The binder covers a helical surface on an EAL domain-containing protein from Pseudomonadota. Leucines, alanines and other nonpolar residues make up much of this patch, interspersed with serines and arginines.

Target sequence: MTVRFEELTLHYQPQYFADGSRMAAVEALLRVLKPTPRLMRPGDVLAHFSDPADAERLDYWVFRRACADAVAWPGLTVSINLSADRFRDPVLVDRLVAICDEVGIGHDRVEIEIVESAYIGDFDAALATIERLRAVGFRIALDDFGTGYSSLSYLLRLPVDKLKIDKCFIDDIGSMRAVAIVQSVIALARALGLRVTAEGVETEAQRRFLKAAGCHYLQGWLFSKAVAPEEIGHLLAAERPAVPVRPPA

Starting design, a 66-residue minibinder: SPLLDWARTNLEGLKAGGADPAVAEFYIHVFTQLRDFKAKTPEERAAYDEFIREAREVLERIRRAQ

Modelled complex:
Amino acid sequence: MTVRFEELTLHYQPQYFADGSRMAAVEALLRVLKPTPRLMRPGDVLAHFSDPADAERLDYWVFRRACADAVAWPGLTVSINLSADRFRDPVLVDRLVAICDEVGIGHDRVEIEIVESAYIGDFDAALATIERLRAVGFRIALDDFGTGYSSLSYLLRLPVDKLKIDKCFIDDIGSMRAVAIVQSVIALARALGLRVTAEGVETEAQRRFLKAAGCHYLQGWLFSKAVAPEEIGHLLAAERPAVPVRPPA
Amino acid sequence: SPLLDWARTNLEGLKAGGADPAVAEFYIHVFTQLRDFKAKTPEERAAYDEFIREAREVLERIRRAQ
Repeated sequence: MTVRFEELTLHYQPQYFADGSRMAAVEALLRVLKPTPRLMRPGDVLAHFSDPADAERLDYWVFRRACADAVAWPGLTVSINLSADRFRDPVLVDRLVAICDEVGIGHDRVEIEIVESAYIGDFDAALATIERLRAVGFRIALDDFGTGYSSLSYLLRLPVDKLKIDKCFIDDIGSMRAVAIVQSVIALARALGLRVTAEGVETEAQRRFLKAAGCHYLQGWLFSKAVAPEEIGHLLAAERPAVPVRPPA
Repeated sequence: SPLLDWARTNLEGLKAGGADPAVAEFYIHVFTQLRDFKAKTPEERAAYDEFIREAREVLERIRRAQ
């Protein structure tokens, strides 16, 4: 049973500056345009694309669509998830550059999110791919940080630009141990020169804590769920002040 | 160095703070990784070696108290 790309769309979840003032970036998330019992969730889509050739077509379709949509949002970074299998593809960097050039988006507006499985199996190959992506202007974010000490080793060895702190750490902020570790990890990332995004922010108390701990960006239902691309434009328009800010006395 | 400053600050907090061995174990691991992958000079490596030694002393103290 084949899933057609006409059945798919992307939604975008805003990432805000930690003070909550304005949108800095969006994360592209795969969605089903018209859900059916056969094709209800993104997981159902991935199951239909398990064949390697189909999975490859889906990954590049997602990248192209996200870049094309982001042209309408100058000043925003678009963050796009990259699978481990694409990360090992020797023509990956050339293909991503070609897509950005065809679409007309600057490479420095594109952030590639990678998960641990992209670099565990062959660290030297992953390092070379990251260096090539950064050399042509892409930004790199490590996703899912917080599952054990092994993730820290890779954070210190890979030349990435951003760390994303997983929802599970944010959900556990009530414990003294978790608070101490989260604060320390954020401070370490900053000392490494990285930007930090925290995911799963649902309460104002969490926002205030994460801002005080030094997070740069926040993502979660406190700010917005993932929305259609048209709604991103509406949210950006709503951020503009009605009257120019006056200089201080 | 921002990494050495980070390591010093967190070591000082560990020495002054609570009795959680998991936090001490976390810092020993991080200082070891910083030494192995981020130290650029013999002086920086020696500084991380000292931080590791001090964090291990704290961990031993915590375990004896439990």

The binder's first helix lies against target residues from Ser184 to Leu192, and the following loop meets target Arg177. Its second helix runs from there to the target stretch between Tyr149 and Arg157. Throughout, residues numbered above 66 belong to the target and the others named belong to the binder. All structures and binding effects described here are computed, and none is measured.

## Mutant 1: Q33L

With Q33L, the predicted hold of the binder on the target is essentially unchanged. In the second helix, Gln33 rests against target Ser153, and leucine also reaches Leu152 and Leu156. Meanwhile, Phe26 takes over from Val30 in touching Leu152. The added nonpolar contact brings no clear benefit, and the starting design is retained.

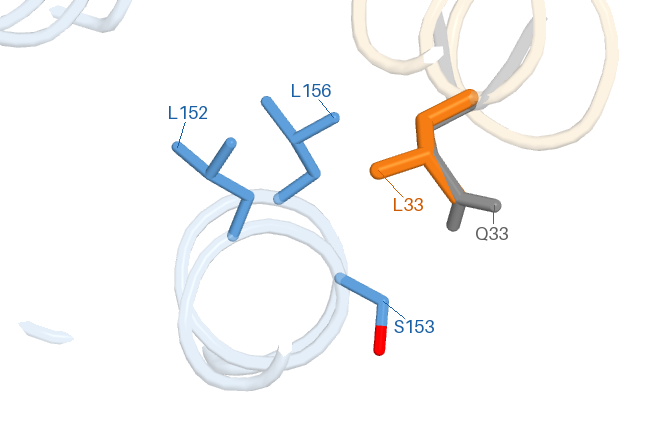
Q33L beside target Leu152, Ser153 and Leu156, with the old side chain in gray, the new one in orange and target residues in blue. Here and below, any dashes link polar atoms that lie close in one sampled model; the text follows the consensus of the predictions, so the two can differ.

## Mutant 2: F37V

Modelled in complex with the target, the F37V mutant seems no different as a binder. Phe37, further along the second helix, touches target Arg157, while valine touches both Arg157 and Leu156. An aromatic ring appears dispensable here, but the substitution is not kept.

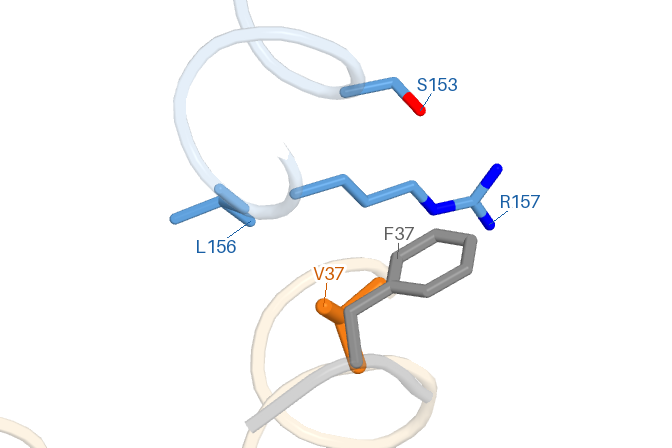
F37V with target Ser153, Leu156 and Arg157.

## Mutant 3: D20W

Once D20W is in the sequence, predicted affinity is far lower. Asp20, in the binder's loop, forms a salt bridge with target Arg177, which a bulky, neutral tryptophan cannot do. Losing that charge pair is a plausible cause, although the mutant cannot be placed reliably on the target.

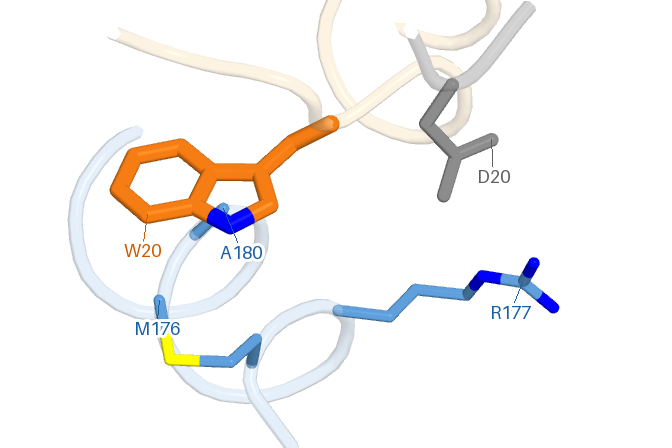
D20W with target Met176, Arg177 and Ala180.

## Mutant 4: F26D

The F26D mutant is predicted to engage the target less strongly than the best design so far. From the second helix, Phe26 nestles against target Tyr149, Ile181 and Val185. The mutant's binding geometry is uncertain, but burying a carboxylate among these hydrophobic side chains is probably costly.

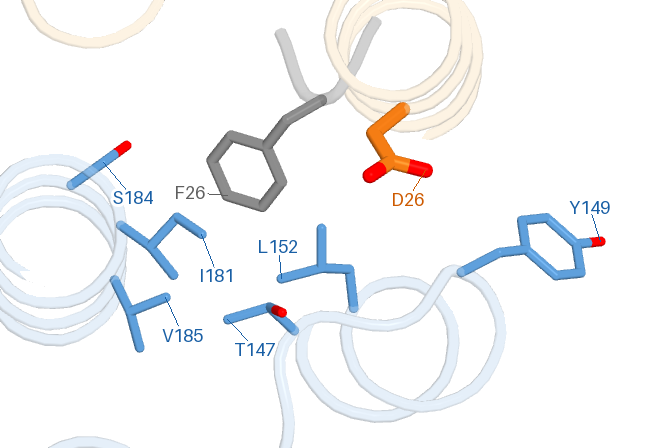
F26D with target Thr147, Tyr149, Leu152, Ile181, Ser184 and Val185.

## Mutant 5: N10H

With N10H, the computed hold on the target tightens greatly. Asn10, in the first helix, hydrogen-bonds to target Ser184, whereas histidine lies against that serine without the bond. Asp20 also gains close contact with Arg177. The flat ring may fit this surface better than the amide, although these modest changes hardly explain so large a gain. N10H is carried forward.

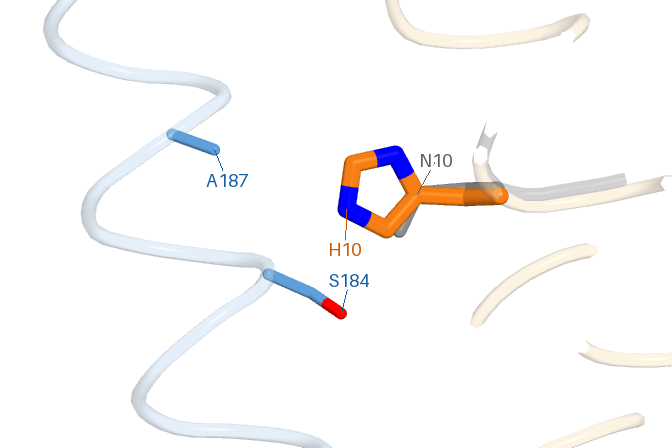
N10H with target Ser184 and Ala187.

## Mutant 6: L3F

In the modelled complex, the L3F mutant appears to be a much weaker binder. Near the start of the first helix, leucine and phenylalanine both contact target Ala191 and Leu192, but in the mutant Pro2 no longer meets Ala191. The larger ring may push this end of the helix away from the target.

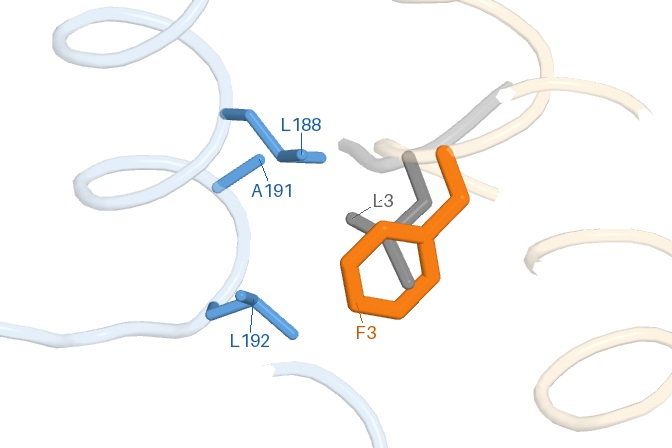
L3F with target Leu188, Ala191 and Leu192.

## Mutant 7: H10T

Once H10T is introduced, affinity is expected to be far lower. His10 sits against target Ser184, which the shorter threonine only grazes. In this design, the reach of the histidine ring seems important, and His10 stays.

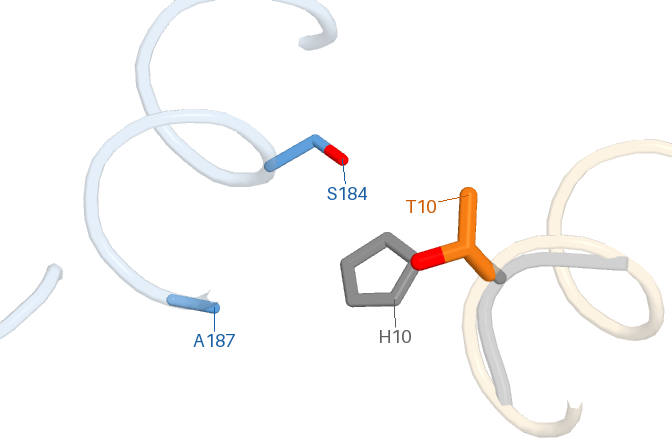
H10T with target Ser184 and Ala187.

## Mutant 8: Q33M

The Q33M mutant is computed to engage the target much less strongly than the best design so far. Gln33 now contacts target Ser153 and Leu156, and so does methionine. Nearby, His29 loses touch with Leu152, but the contacts do not account well for the size of the drop.

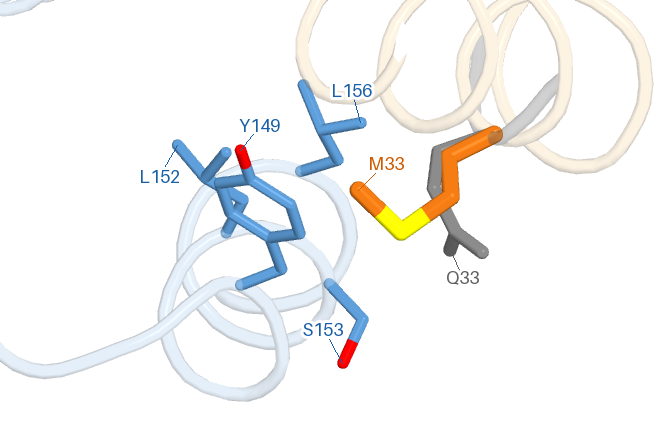
Q33M with target Tyr149, Leu152, Ser153 and Leu156.

## Mutant 9: L3H

With L3H, the predicted hold loosens sharply. Leu3 covers target Ala191 and Leu192, and no dependable arrangement emerges for the mutant. Histidine's polarity may suit these neighbours poorly. Because nonpolar phenylalanine also fares badly, leucine's shape probably matters too.

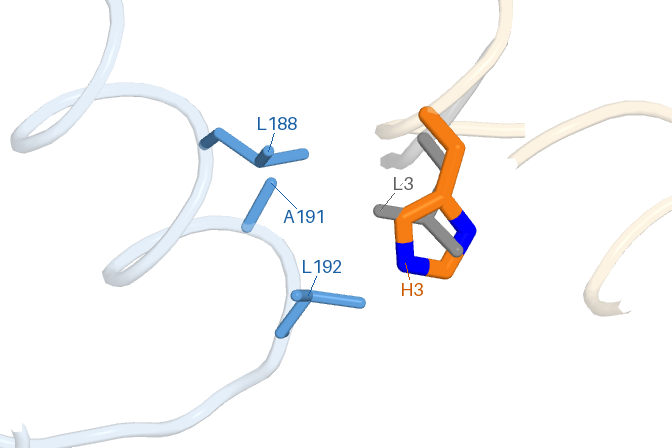
L3H with target Leu188, Ala191 and Leu192.

## Mutant 10: W6Y

Modelled with the target, the W6Y mutant is seemingly a stronger binder. Trp6, in the first helix, lies over target Ser184, Ala187 and Leu188 and hydrogen-bonds to the Ser184 backbone. Tyrosine preserves these interactions and also bonds to the serine's side chain, while His10 gains contact with Ala187. A ring tipped with a hydroxyl plausibly suits a serine in nonpolar surroundings. W6Y joins N10H in the best design so far.

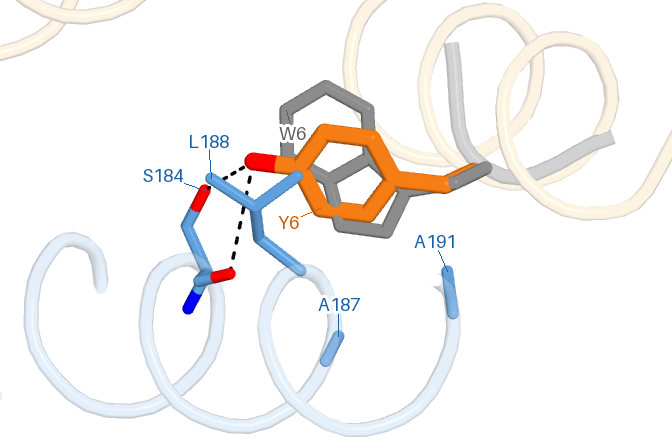
W6Y with target Ser184, Ala187, Leu188 and Ala191.

## Mutant 11: Y27L

Once Y27L is in place, computed affinity is far lower. Tyr27, in the second helix, both touches and hydrogen-bonds to target Ser184. The mutant's position on the target is unresolved, but leucine's side chain cannot form that bond, which may explain the loss.

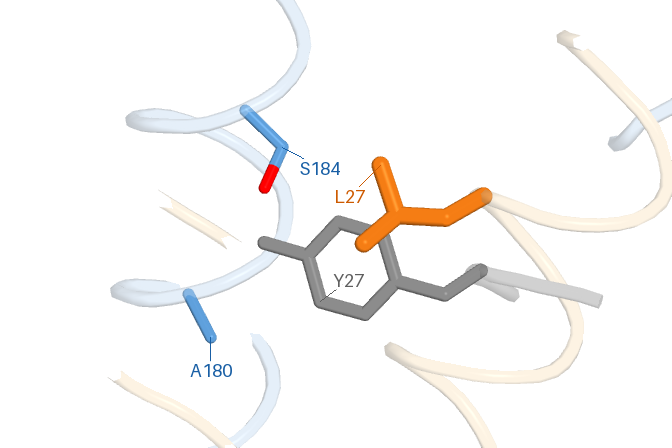
Y27L with target Ala180 and Ser184.

## Mutant 12: Y6M

The Y6M mutant is predicted to engage the target far less strongly than the best design so far. Methionine touches target Ala187, Leu188 and Ala191 but gives up all of tyrosine's interactions with Ser184. His10 gains a hydrogen bond to Ser184 yet leaves Ala187, Tyr27 loses its packing against Ser184, and Phe37 parts from Ser153. An aromatic residue able to hydrogen-bond at position 6 may therefore help seat both helices.

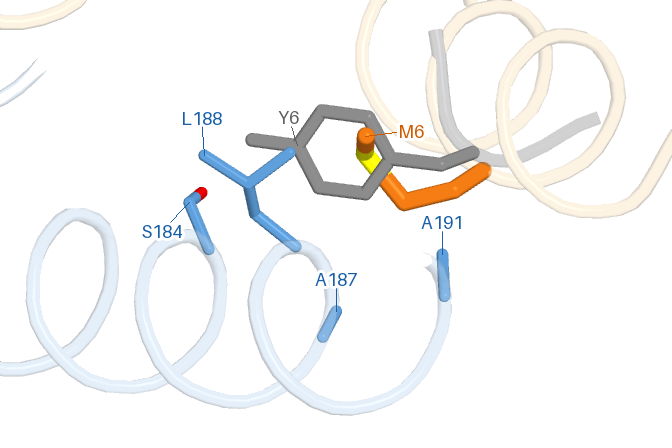
Y6M with target Ser184, Ala187, Leu188 and Ala191.

## Mutant 13: L34K

With L34K, the modelled hold on the target loosens greatly. Leu34, in the second helix, contacts target Leu156 and Leu188 in the best design so far. The mutant yields no trustworthy complex, but lysine would presumably bring an unpaired charge between these leucines.

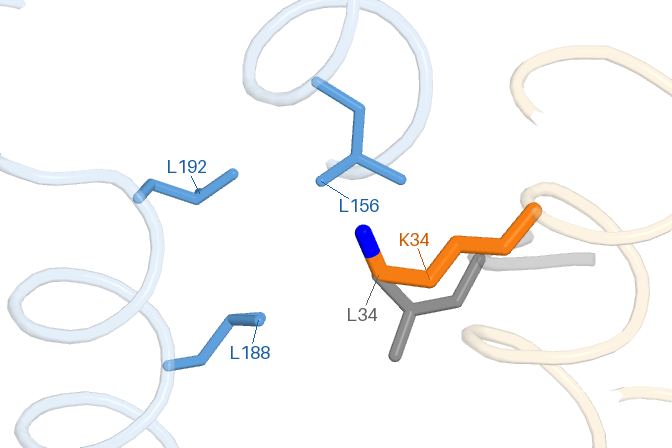
L34K, with the mutant laid onto the earlier design's pose, beside target Leu156, Leu188 and Leu192.

## Mutant 14: F37H

As modelled, the F37H mutant binds about as well as the best design so far. Phe37 here meets target Ser153 and Arg157, and histidine keeps both while adding Leu156. The position seems to tolerate a more polar ring without benefiting from it, and Phe37 remains.

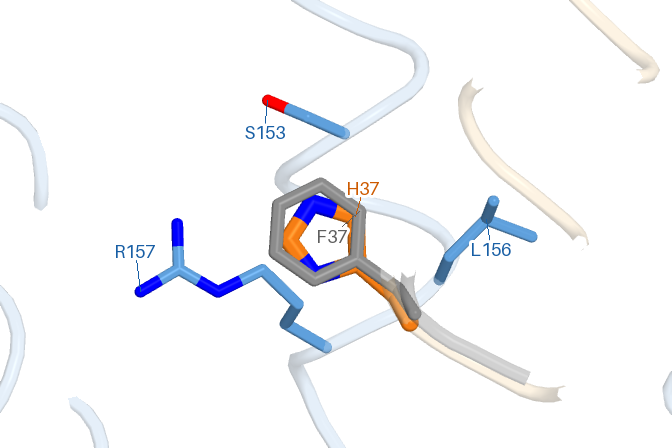
F37H with target Ser153, Leu156 and Arg157.

## Mutant 15: Y27H

Once Y27H is in the sequence, predicted affinity is higher. Histidine retains tyrosine's hydrogen bond to target Ser184, though not its packing there. Tyr6 loses its bond to the Ser184 backbone, His10 leaves Ala187, and Phe37 leaves Ser153, so the contacts do not explain the gain. Taken with Y27L, the result suggests that hydrogen bonding matters more than bulk at this position. Y27H is carried forward with W6Y/N10H.

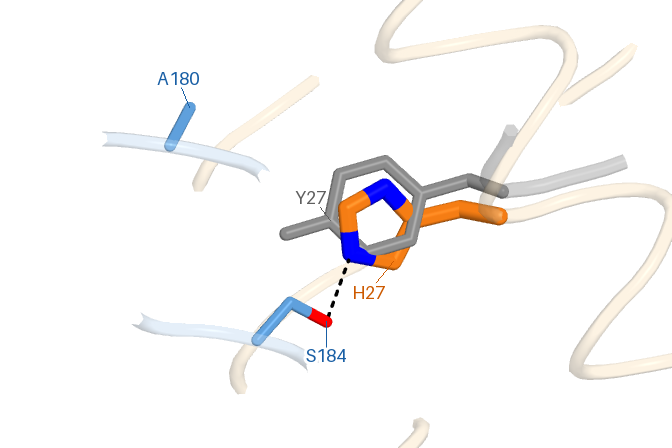
Y27H with target Ala180 and Ser184.

## Mutant 16: F37Y

The F37Y mutant is expected to engage the target about as strongly as the best design so far. Either ring leans on target Arg157, and the added hydroxyl makes no hydrogen bond to the target. Phe37 is again retained.

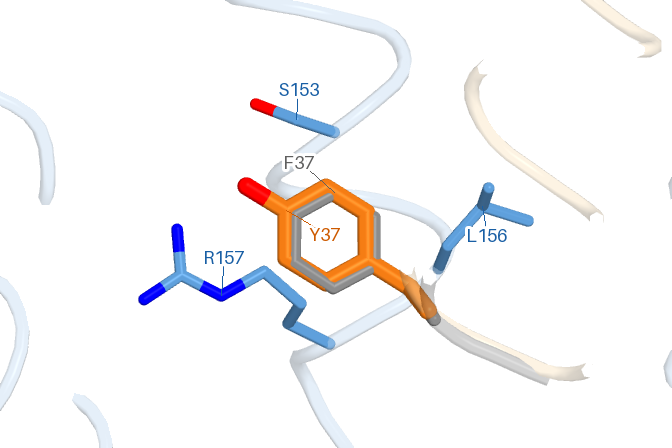
F37Y with target Ser153, Leu156 and Arg157.

## Mutant 17: H10T

With H10T, now made alongside Tyr6 and His27, the predicted hold is about the same. As before, threonine scarcely reaches target Ser184, where histidine makes close contact, yet the large penalty of mutant 7 is absent. Tyr6 and His27 may make the interface less dependent on position 10, although the effect cannot be assigned to either alone. His10 is kept.

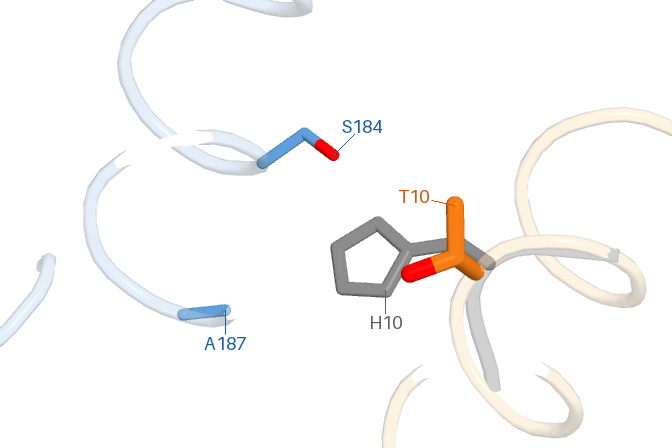
H10T with target Ser184 and Ala187.

## The resulting design

The best design overall is W6Y/N10H/Y27H. It is predicted to bind far better than the starting design, and its interface is modelled with confidence.

Final sequence: SPLLDYARTHLEGLKAGGADPAVAEFHIHVFTQLRDFKAKTPEERAAYDEFIREAREVLERIRRAQ

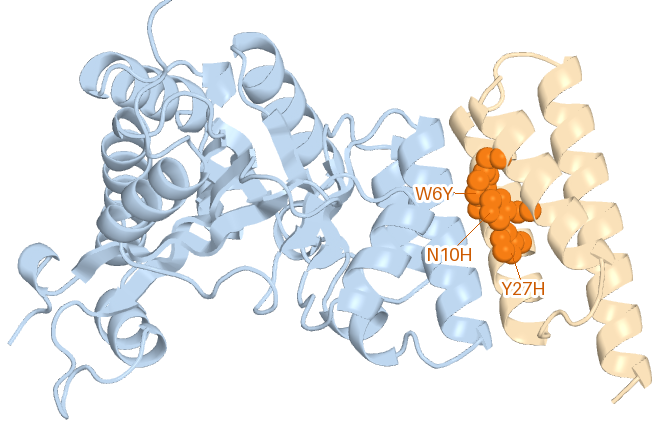
The whole final complex, with the target in pale blue, the binder in pale orange and the W6Y/N10H/Y27H side chains as orange spheres.

## What this target wants from a binder

The predictions favor surrounding target Ser184 with polar aromatic side chains. Binder Tyr6 hydrogen-bonds to it while covering Ala187 and Leu188, and His27 bonds to it from the other helix. His10 rests against it, although the value of that residue depends on the rest of the design. Methionine at position 6 and leucine at position 27, which give up the hydrogen bonding, are strongly disfavored.

Around this centre, the predictions favor hydrophobic residues on hydrophobic surface: Leu3 against target Ala191 and Leu192, Phe26 against Ile181 and Val185, and Leu34 against Leu156 and Leu188. They also favor keeping acidic Asp20 opposite target Arg177. They argue against tryptophan at position 20, phenylalanine or histidine at 3, aspartate at 26 and lysine at 34. Position 33 accepts glutamine or leucine but fares poorly with methionine, while position 37 tolerates every replacement tried. At these last two positions, touching more of the target does not by itself improve predicted binding.